# Side-chain recognition in a minibinder for UPF0262 protein PB2503_01997

Target, the alphaproteobacterial UPF0262 protein PB2503_01997: MTERLVAIDIDEGSLGARSSEVDHERKVAMHDLLEENRFAPVGGEDKGPYRLKLFEQNGRLVFDVSTEAGDPLIQHHLSMTPFRRLIKDYFMLCETYYDAIRAAMPEKLETVDMARRSVHNEATELLQKRLEGKISTDFDTARRLFTLICSISLRASSRGDR

Starting binder, 94 residues: SGPAEDARLVREFMEELFNNPEVNTVDDLVRVLGRAARQLSPEGRVEMLFALARRAEANPDDKHAQDAYSIFIREAFRVGDRETLRAFLAAIRS

Predicted starting complex, target first:
């Protein structure tokens, strides 16, 4: 048995005109996470590997963990409130990053990249803290989970920002 | 992939994007450009970025060219975040 995720299912919401581009970004993030990760529910470490269903319900982020065979193990609910500013800041920094690429501005690109990574690291540390005693992850796994959480929070087409 | 293979792939992808009438929707662009980002080395992605930028700049009213450039920026830096950034910075500083 291994302490890792083998599958992730994300709440799709309404995808009507939202496009294959959003689906592609989410699929790449999920692939990267599943390629190498360390993940286990606390108290169920001997029941891996695991499946994760990640979705928002009633303003809370739900981690629904099951065995590889699909047998329910545990659900954890986290408030989205502490993450909202970090999600917003990360999204804004990513857009600024793409703008700097288009403008070919190397010093700005380096500065924004540093800020983007700093916010991402802060968010990852917060996620690990909120999962203490609930779900054990290494830093890289938590980092990639935060990226997926961003995709859930944005769920739809752009809100006017690129 | 190496420099010669990257150069060949860039030529082939540019041909597929702009000389294949079956590649004409945003979904087609996402599919082709996603494949390009995954197959090219970080240096090859930067070469492709410059090729797309030049075409978009030469054709300001061509939505297909504009979309191809915008989509590939996102794909190239998503696939190889640090690696593409390193190669891009090296190229624009040289």
């Amino acid at each position: 048995m291994t302490e890792r995720l083998v599958a992730i299912d994300i709440d799709e919401g309404s995808l009507g005109a939202r496009s294959s581009e959003v689906d592609h970004e989410r699929k790449v993030a999920m692939h990267d996470l599943l390629e190498e990760n360390r993940f286990a529910p606390v108290g169920g470490e001997d029941k891996g590997p695991y499946r994760l269903k990640l979705f928002e319900q009633n303003g809370r982020l739900v981690f629904d963990v099951s065995t590889e065979a699909g047998d329910p193990l545990i659900q954890h609910h986290l408030s989205m409130t502490p993450f909202r500013r970090l999600i917003k800041d990360y999204f804004m920094l990513c857009e600024t990053y793409y703008d700097a690429i288009r403008a070919a501005m190397p010093e700005k690109l380096e500065t924004v990249d540093m800020a983007r990574r700093s916010v991402h690291n802060e968010a990852t540390e917060l996620l690990q803290k909120r999962l203490e005693g609930k779900i054990s992850t290494d830093f890289d796994t938590a980092r990639r989970l935060f990226t997926l959480i961003c995709s859930i929070s944005l769920r739809a087409s752009s809100r006017g920002d690129r | 992939s190496g420099p010669a293979e990257d150069a060949r792939l860039v030529r082939e992808f540019m041909e597929e994007l702009f000389n294949n009438p079956e590649v004409n929707t945003v979904d087609d662009l996402v599919r082709v450009l996603g494949r390009a980002a995954r197959q090219l080395s970080p240096e090859g992605r930067v070469e492709m970025l410059f090729a797309l930028a030049r075409r978009a700049e030469a054709n300001p009213d061509d939505k297909h060219a504009q979309d191809a450039y915008s989509i590939f920026i996102r794909e190239a830096f998503r696939v190889g975040d640090r690696e593409t950034l390193r190669a891009f910075l090296a190229a624009i500083r040289s």

The site is largely helical. Binder helices 4 and 5 cover a hydrophobic patch formed by target Tyr97, Tyr98, Ile101, Pro106 and Leu109. Charged target residues border it, including Glu25, Glu110, Asp113, Arg116 and Arg117. All structures and binding outcomes here come from computation, not measurement.

Substitutions are always in the binder. Each variant is compared with its parent, the best design up to that point.

1. F88L and L89Y alter helix 5, where Phe88 rests on target Ile101 and Leu109, and Leu89 on target Pro106 and Glu110. The variant is predicted to bind much less strongly, and no reliable complex emerges. A smaller residue at 88 may leave a gap, or a larger one at 89 may crowd the surface.

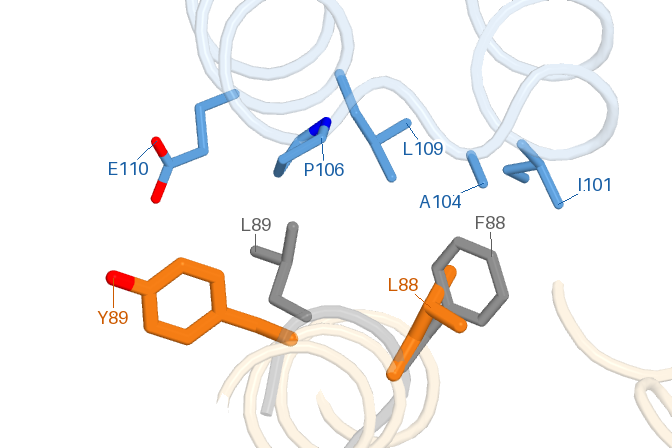
F88L and L89Y overlaid on the parent pose near target Ile101, Pro106, Leu109 and Glu110, with old side chains gray, new ones orange and target residues blue. Here and below, any dashes link polar atoms that lie close in one sampled model; the description keeps to bonds found in a majority of the models.

2. R78Q replaces a loop arginine that touches target Val28 and forms a salt bridge with Glu25. The prediction is far looser binding, with the binder's placement uncertain. Glutamine can hydrogen-bond but carries no charge, and this parent may depend on the ion pair.

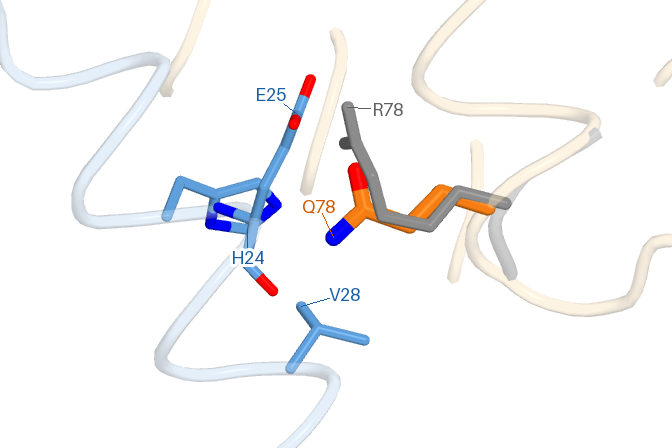
R78Q overlaid on the parent pose beside target His24, Glu25 and Val28.

3. S70R and R82Q change Ser70 in helix 4, which has no steady contact, and Arg82 in helix 5, which lies against the like-charged target Arg117. Computed binding is much weaker, without a dependable pose. Removing a repulsion should help, so the bulky Arg70 is a suspect, although neither substitution is tested alone.

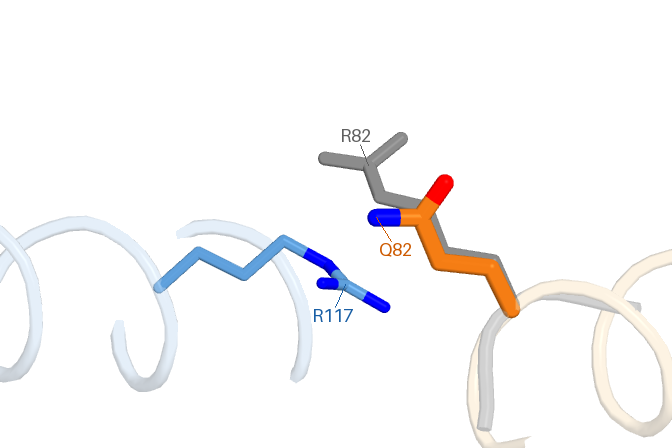
R82Q overlaid on the parent pose beside target Arg117.

4. I73R and R93G affect Ile73, which contacts target Tyr98, Ile101 and Arg102, and Arg93, which touches target Pro106 and pairs with Glu110. This variant is expected to bind far less strongly and has no well-defined placement. Arg73 would bring charge to a hydrophobic patch, while glycine forfeits a salt bridge.

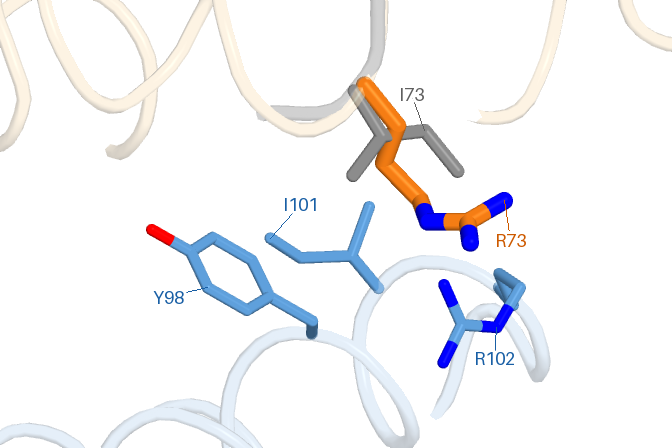
I73R overlaid on the parent pose among target Tyr98, Ile101 and Arg102.

5. G34F adds a ring in helix 2, where glycine has no steady contact, and R82E reverses the charge facing target Arg117. The model indicates tighter binding, and the variant becomes the parent. Phe34 meets target His31, while Glu82 only grazes Arg117. Added packing, relief of repulsion or both could account for the gain.

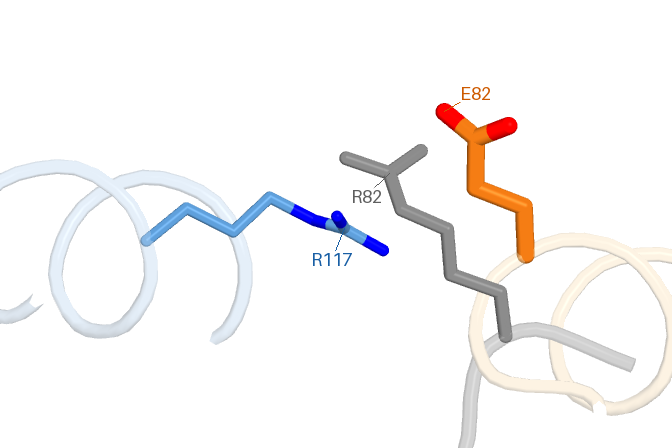
R82E beside target Arg117.

6. R74K changes a helix 4 arginine that forms salt bridges with target Glu21 and Glu95 and leans on Tyr98, near the like-charged Arg102. Predicted binding is much weaker, and the pose is unresolved. Charge alone seems insufficient here, and the side chain's shape may matter.

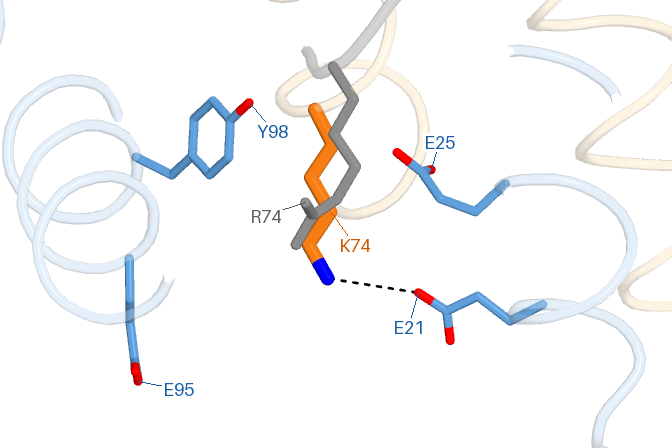
R74K with target Glu21, Glu25, Glu95 and Tyr98.

7. F88Y adds a hydroxyl to the ring lying on target Ile101 and Leu109. The variant is predicted to bind less strongly. Tyr88 keeps both contacts and hydrogen-bonds to the backbone of Ile101, but binder Arg93 loses touch with target Pro106. The new bond may not repay the cost of taking a hydroxyl out of water.

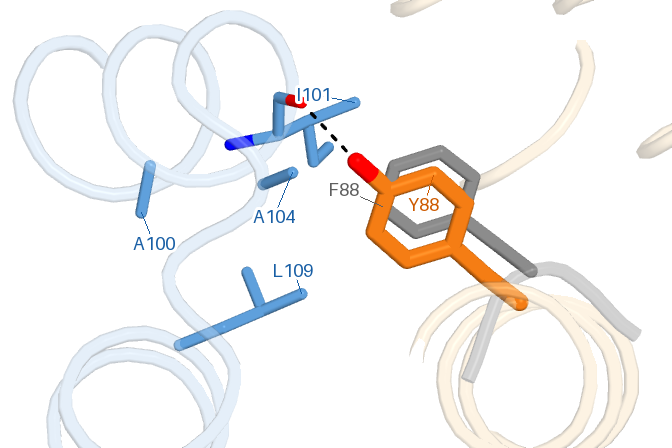
F88Y with target Ala100, Ile101, Ala104 and Leu109.

8. R38Y replaces a helix 2 residue with no steady contact, and D81A a loop aspartate that pairs with target Arg116 and Arg117 near the like-charged Asp113. The computed result is far looser binding, with no trustworthy pose. Losing the carboxylate is a plausible cause, though Tyr38 may contribute.

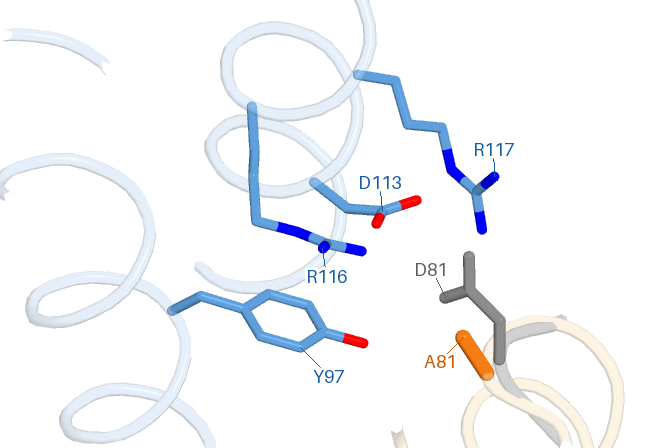
D81A overlaid on the parent pose near target Tyr97, Asp113, Arg116 and Arg117.

9. L85F enlarges a helix 5 residue that contacts target Leu109 and Asp113. Modelled binding is stronger, and Phe85 is carried forward. The ring also reaches target Tyr97 and Glu110, probably filling the space more fully. The pose shifts: helix 2 gains contacts with target Lys27 and Glu35, while binder Ile73 leaves target Ile101 and binder Arg78 leaves target Val28.

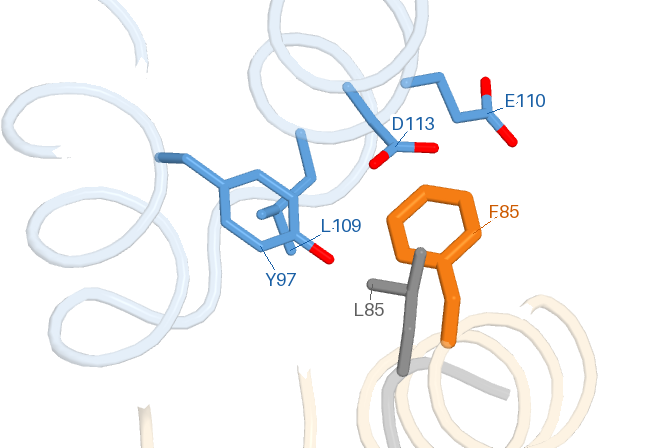
L85F among target Tyr97, Leu109, Glu110 and Asp113.

10. D27Q and Y69S replace Asp27, now paired with target Lys27, and Tyr69, which lies against target Arg102. The variant is expected to bind much less strongly and cannot be placed reliably. Losing either the salt bridge or the ring's contact with arginine could be responsible.

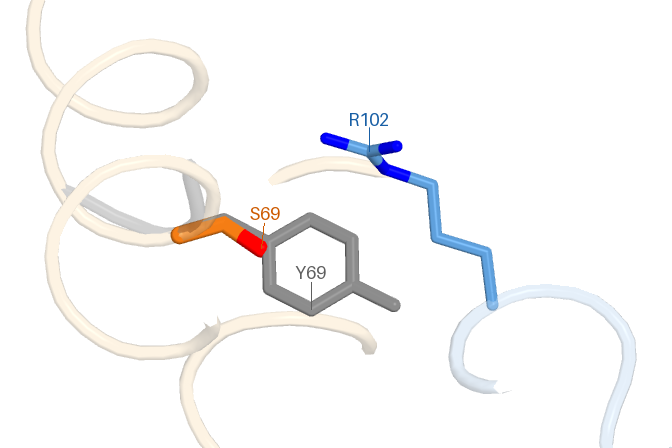
Y69S overlaid on the parent pose beside target Arg102.

11. V79P accompanies F88Y. Loop residue Val79 touches target Tyr90, Arg116, Arg117 and His120, and Phe88 still covers target Ile101 and Leu109. The prediction is looser binding. In a shifted pose, Pro79 meets target Cys94, Tyr97, Tyr98 and Arg116, Tyr88 repeats its hydrogen bond, and the salt bridge to target Lys27 disappears. F88Y was unfavorable alone, so proline's share is unclear.

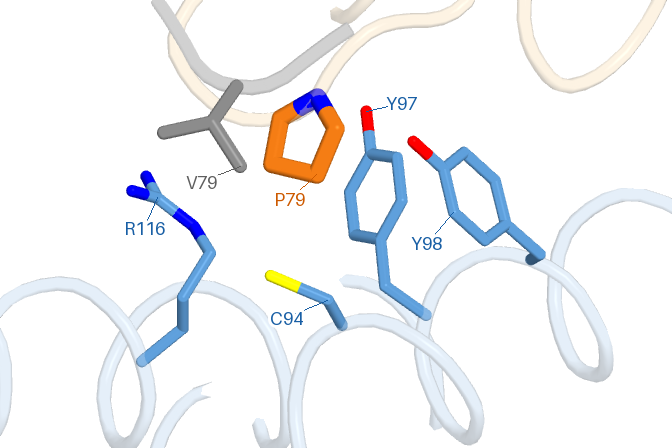
V79P, with the parent laid onto the new pose, near target Cys94, Tyr97, Tyr98 and Arg116.

12. F34Y and L89F modify Phe34, against target His31, Asp32 and Glu35, and Leu89, against target Pro106 and Glu110. Computed binding is far weaker, with no settled pose. A ring may fit poorly at 89, but the hydroxyl at 34 could also be responsible.

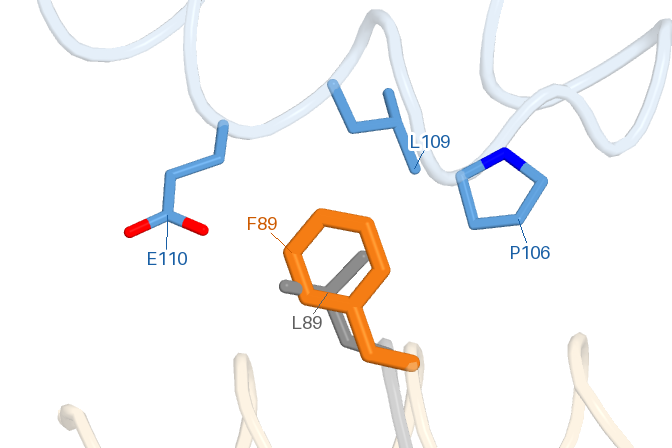
L89F with target Pro106, Leu109 and Glu110.

13. E82R and F85G change Glu82, which now forms a salt bridge with target Arg117, and Phe85, which spans target Tyr97, Leu109, Glu110 and Asp113. The variant is predicted to bind much less strongly, and its placement is uncertain. Arginine would restore repulsion, while glycine removes the ring and may loosen the helix.

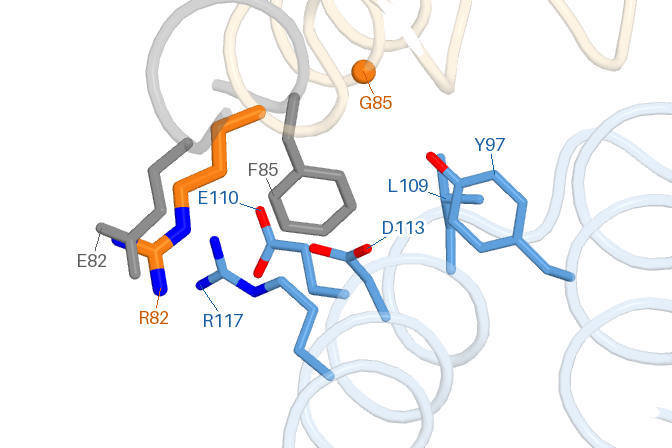
E82R and F85G near target Tyr97, Leu109, Glu110, Asp113 and Arg117.

14. F34Y and L89Y put tyrosines where Phe34 meets target His31, Asp32 and Glu35 and Leu89 meets target Pro106 and Glu110. The model indicates far looser binding. Tyr34 hydrogen-bonds to His31 and Tyr89 to Glu110, but the pose shifts and helix 2 loses its hold on target Lys27. These exposed hydrogen bonds apparently do not offset the displacement.

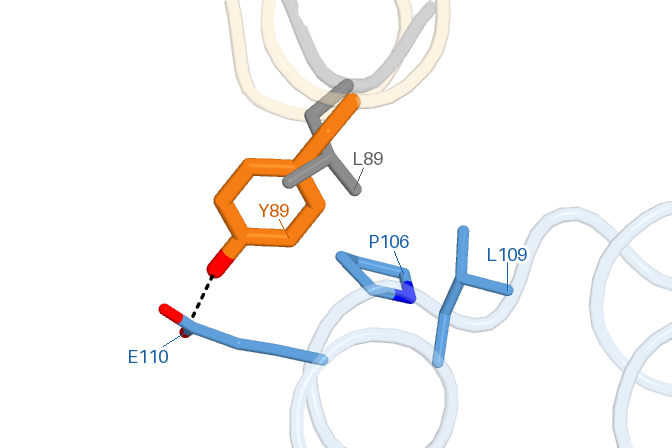
L89Y with target Pro106, Leu109 and Glu110.

15. V79S and F85Q put polar groups in place of Val79, beside target Tyr90, Arg116, Arg117 and His120, and Phe85, beside target Tyr97, Leu109, Glu110 and Asp113. Predicted binding is much weaker. Ser79 hydrogen-bonds to target Arg143, and Gln85 to Tyr97 and Asp113, while helix 2 loses contacts. Nonpolar packing seems worth more here than these bonds.

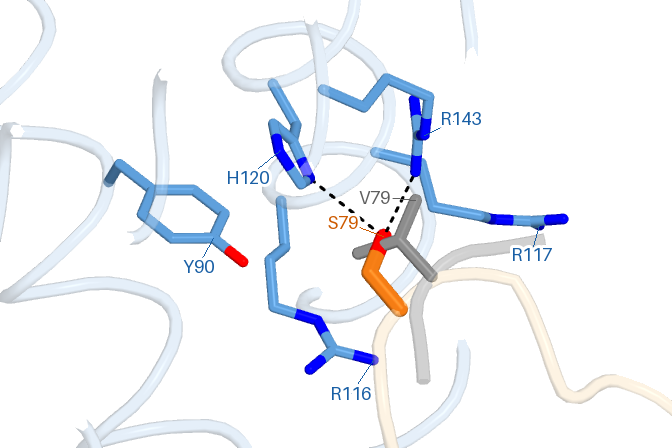
V79S near target Tyr90, Arg116, Arg117, His120 and Arg143.

16. D27R and E82D alter the partners of target Lys27 and Arg117, respectively. The variant is expected to bind far less strongly and lacks a reliable pose. Arg27 would face a like charge, and the shorter Asp82 may not reach its partner.

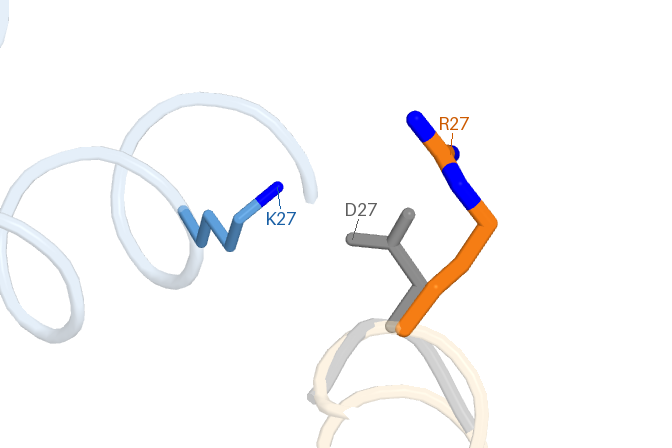
D27R overlaid on the parent pose beside target Lys27.

17. F77V and E82K replace Phe77, which covers target Tyr97 and Ile101 and hydrogen-bonds through its backbone to Arg116, and Glu82, the partner of target Arg117. The computed outcome is much looser binding, with the pose in doubt. Valine probably underfills the patch, and lysine would repel Arg117.

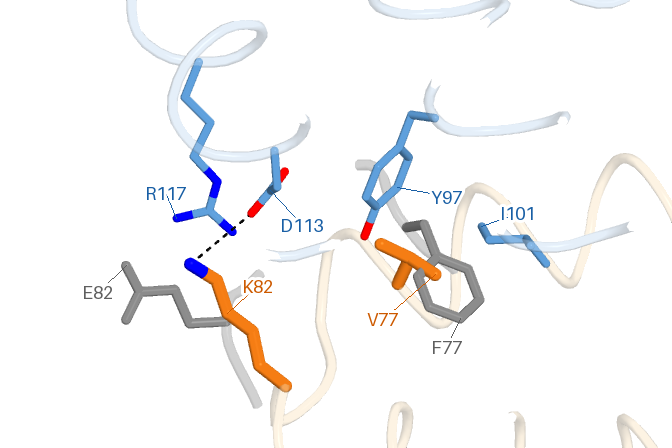
F77V and E82K near target Tyr97, Ile101, Asp113 and Arg117.

18. R74I and R78Q remove two positive charges. Arg74 now touches target Glu21, His24, Val28 and Tyr98 and pairs with Glu25, near Arg102. Arg78 pairs with target Asp32, near Arg144. Modelled binding is stronger, and both substitutions are kept. Ile74 contacts His24, Glu25, Val28 and Tyr98, Gln78 hydrogen-bonds to Asp32 and Arg144, and binder Ile73 regains target Ile101. Relief of repulsion from the two target arginines may contribute. R78Q alone was strongly unfavorable in variant 2, so its effect apparently depends on the pose or on neighboring substitutions.

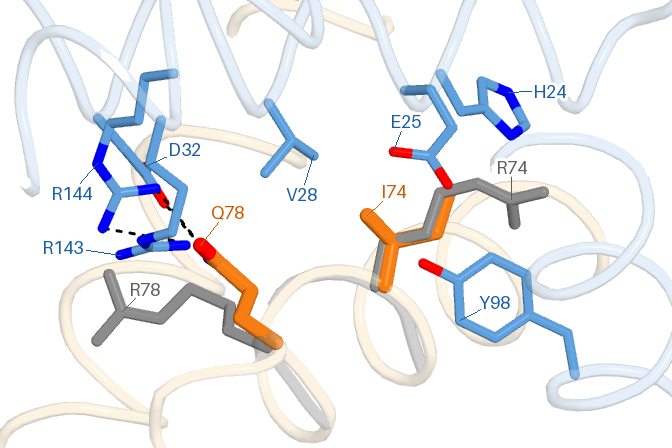
R74I and R78Q with target His24, Glu25, Val28, Asp32, Tyr98, Arg143 and Arg144.

Variant 18 is the best design overall. It carries G34F, R74I, R78Q, R82E and L85F, has a confidently modelled interface, and is predicted to bind far more strongly than the starting design.

Final binder: SGPAEDARLVREFMEELFNNPEVNTVDDLVRVLFRAARQLSPEGRVEMLFALARRAEANPDDKHAQDAYSIFIIEAFQVGDEETFRAFLAAIRS

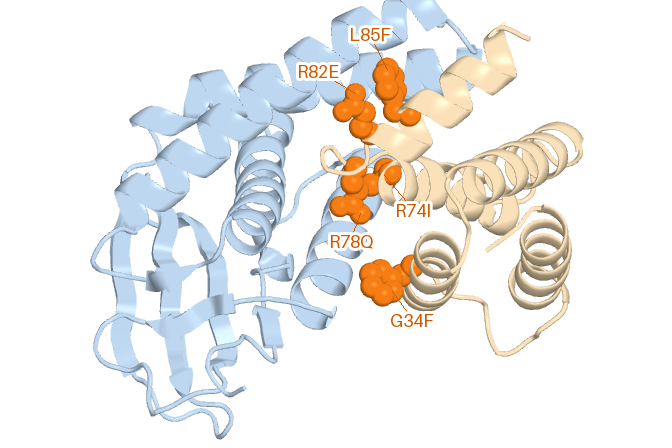
The final complex, with the target pale blue, the binder pale orange and side chains that differ from the start as orange spheres.

The predictions favor a hydrophobic center, with binder Ile73, Phe77, Phe85, Phe88 and Leu89 covering the target surface from Tyr97 and Ile101 to Pro106 and Leu109. Single substitutions support phenylalanine over leucine at 85 and over tyrosine at 88. Binder Val79 extends the packing to target Arg116, Arg117 and His120.

At the rim, the favored design places acidic binder residues 27 and 82 near target Lys27 and Arg117, and binder Arg93 opposite target Glu110. It also retains binder Asp81 and sets binder Phe34 against target His31. In the final pose, nonpolar Ile74 and neutral, polar Gln78 are favored as a pair. The evidence for these positions comes mostly from paired substitutions and is less certain.

The predictions argue against lysine at binder position 74 and, more tentatively, against positive charge at 27 or 82, rings at 89, shrinking the central side chains, and trading nonpolar packing for hydrogen bonds.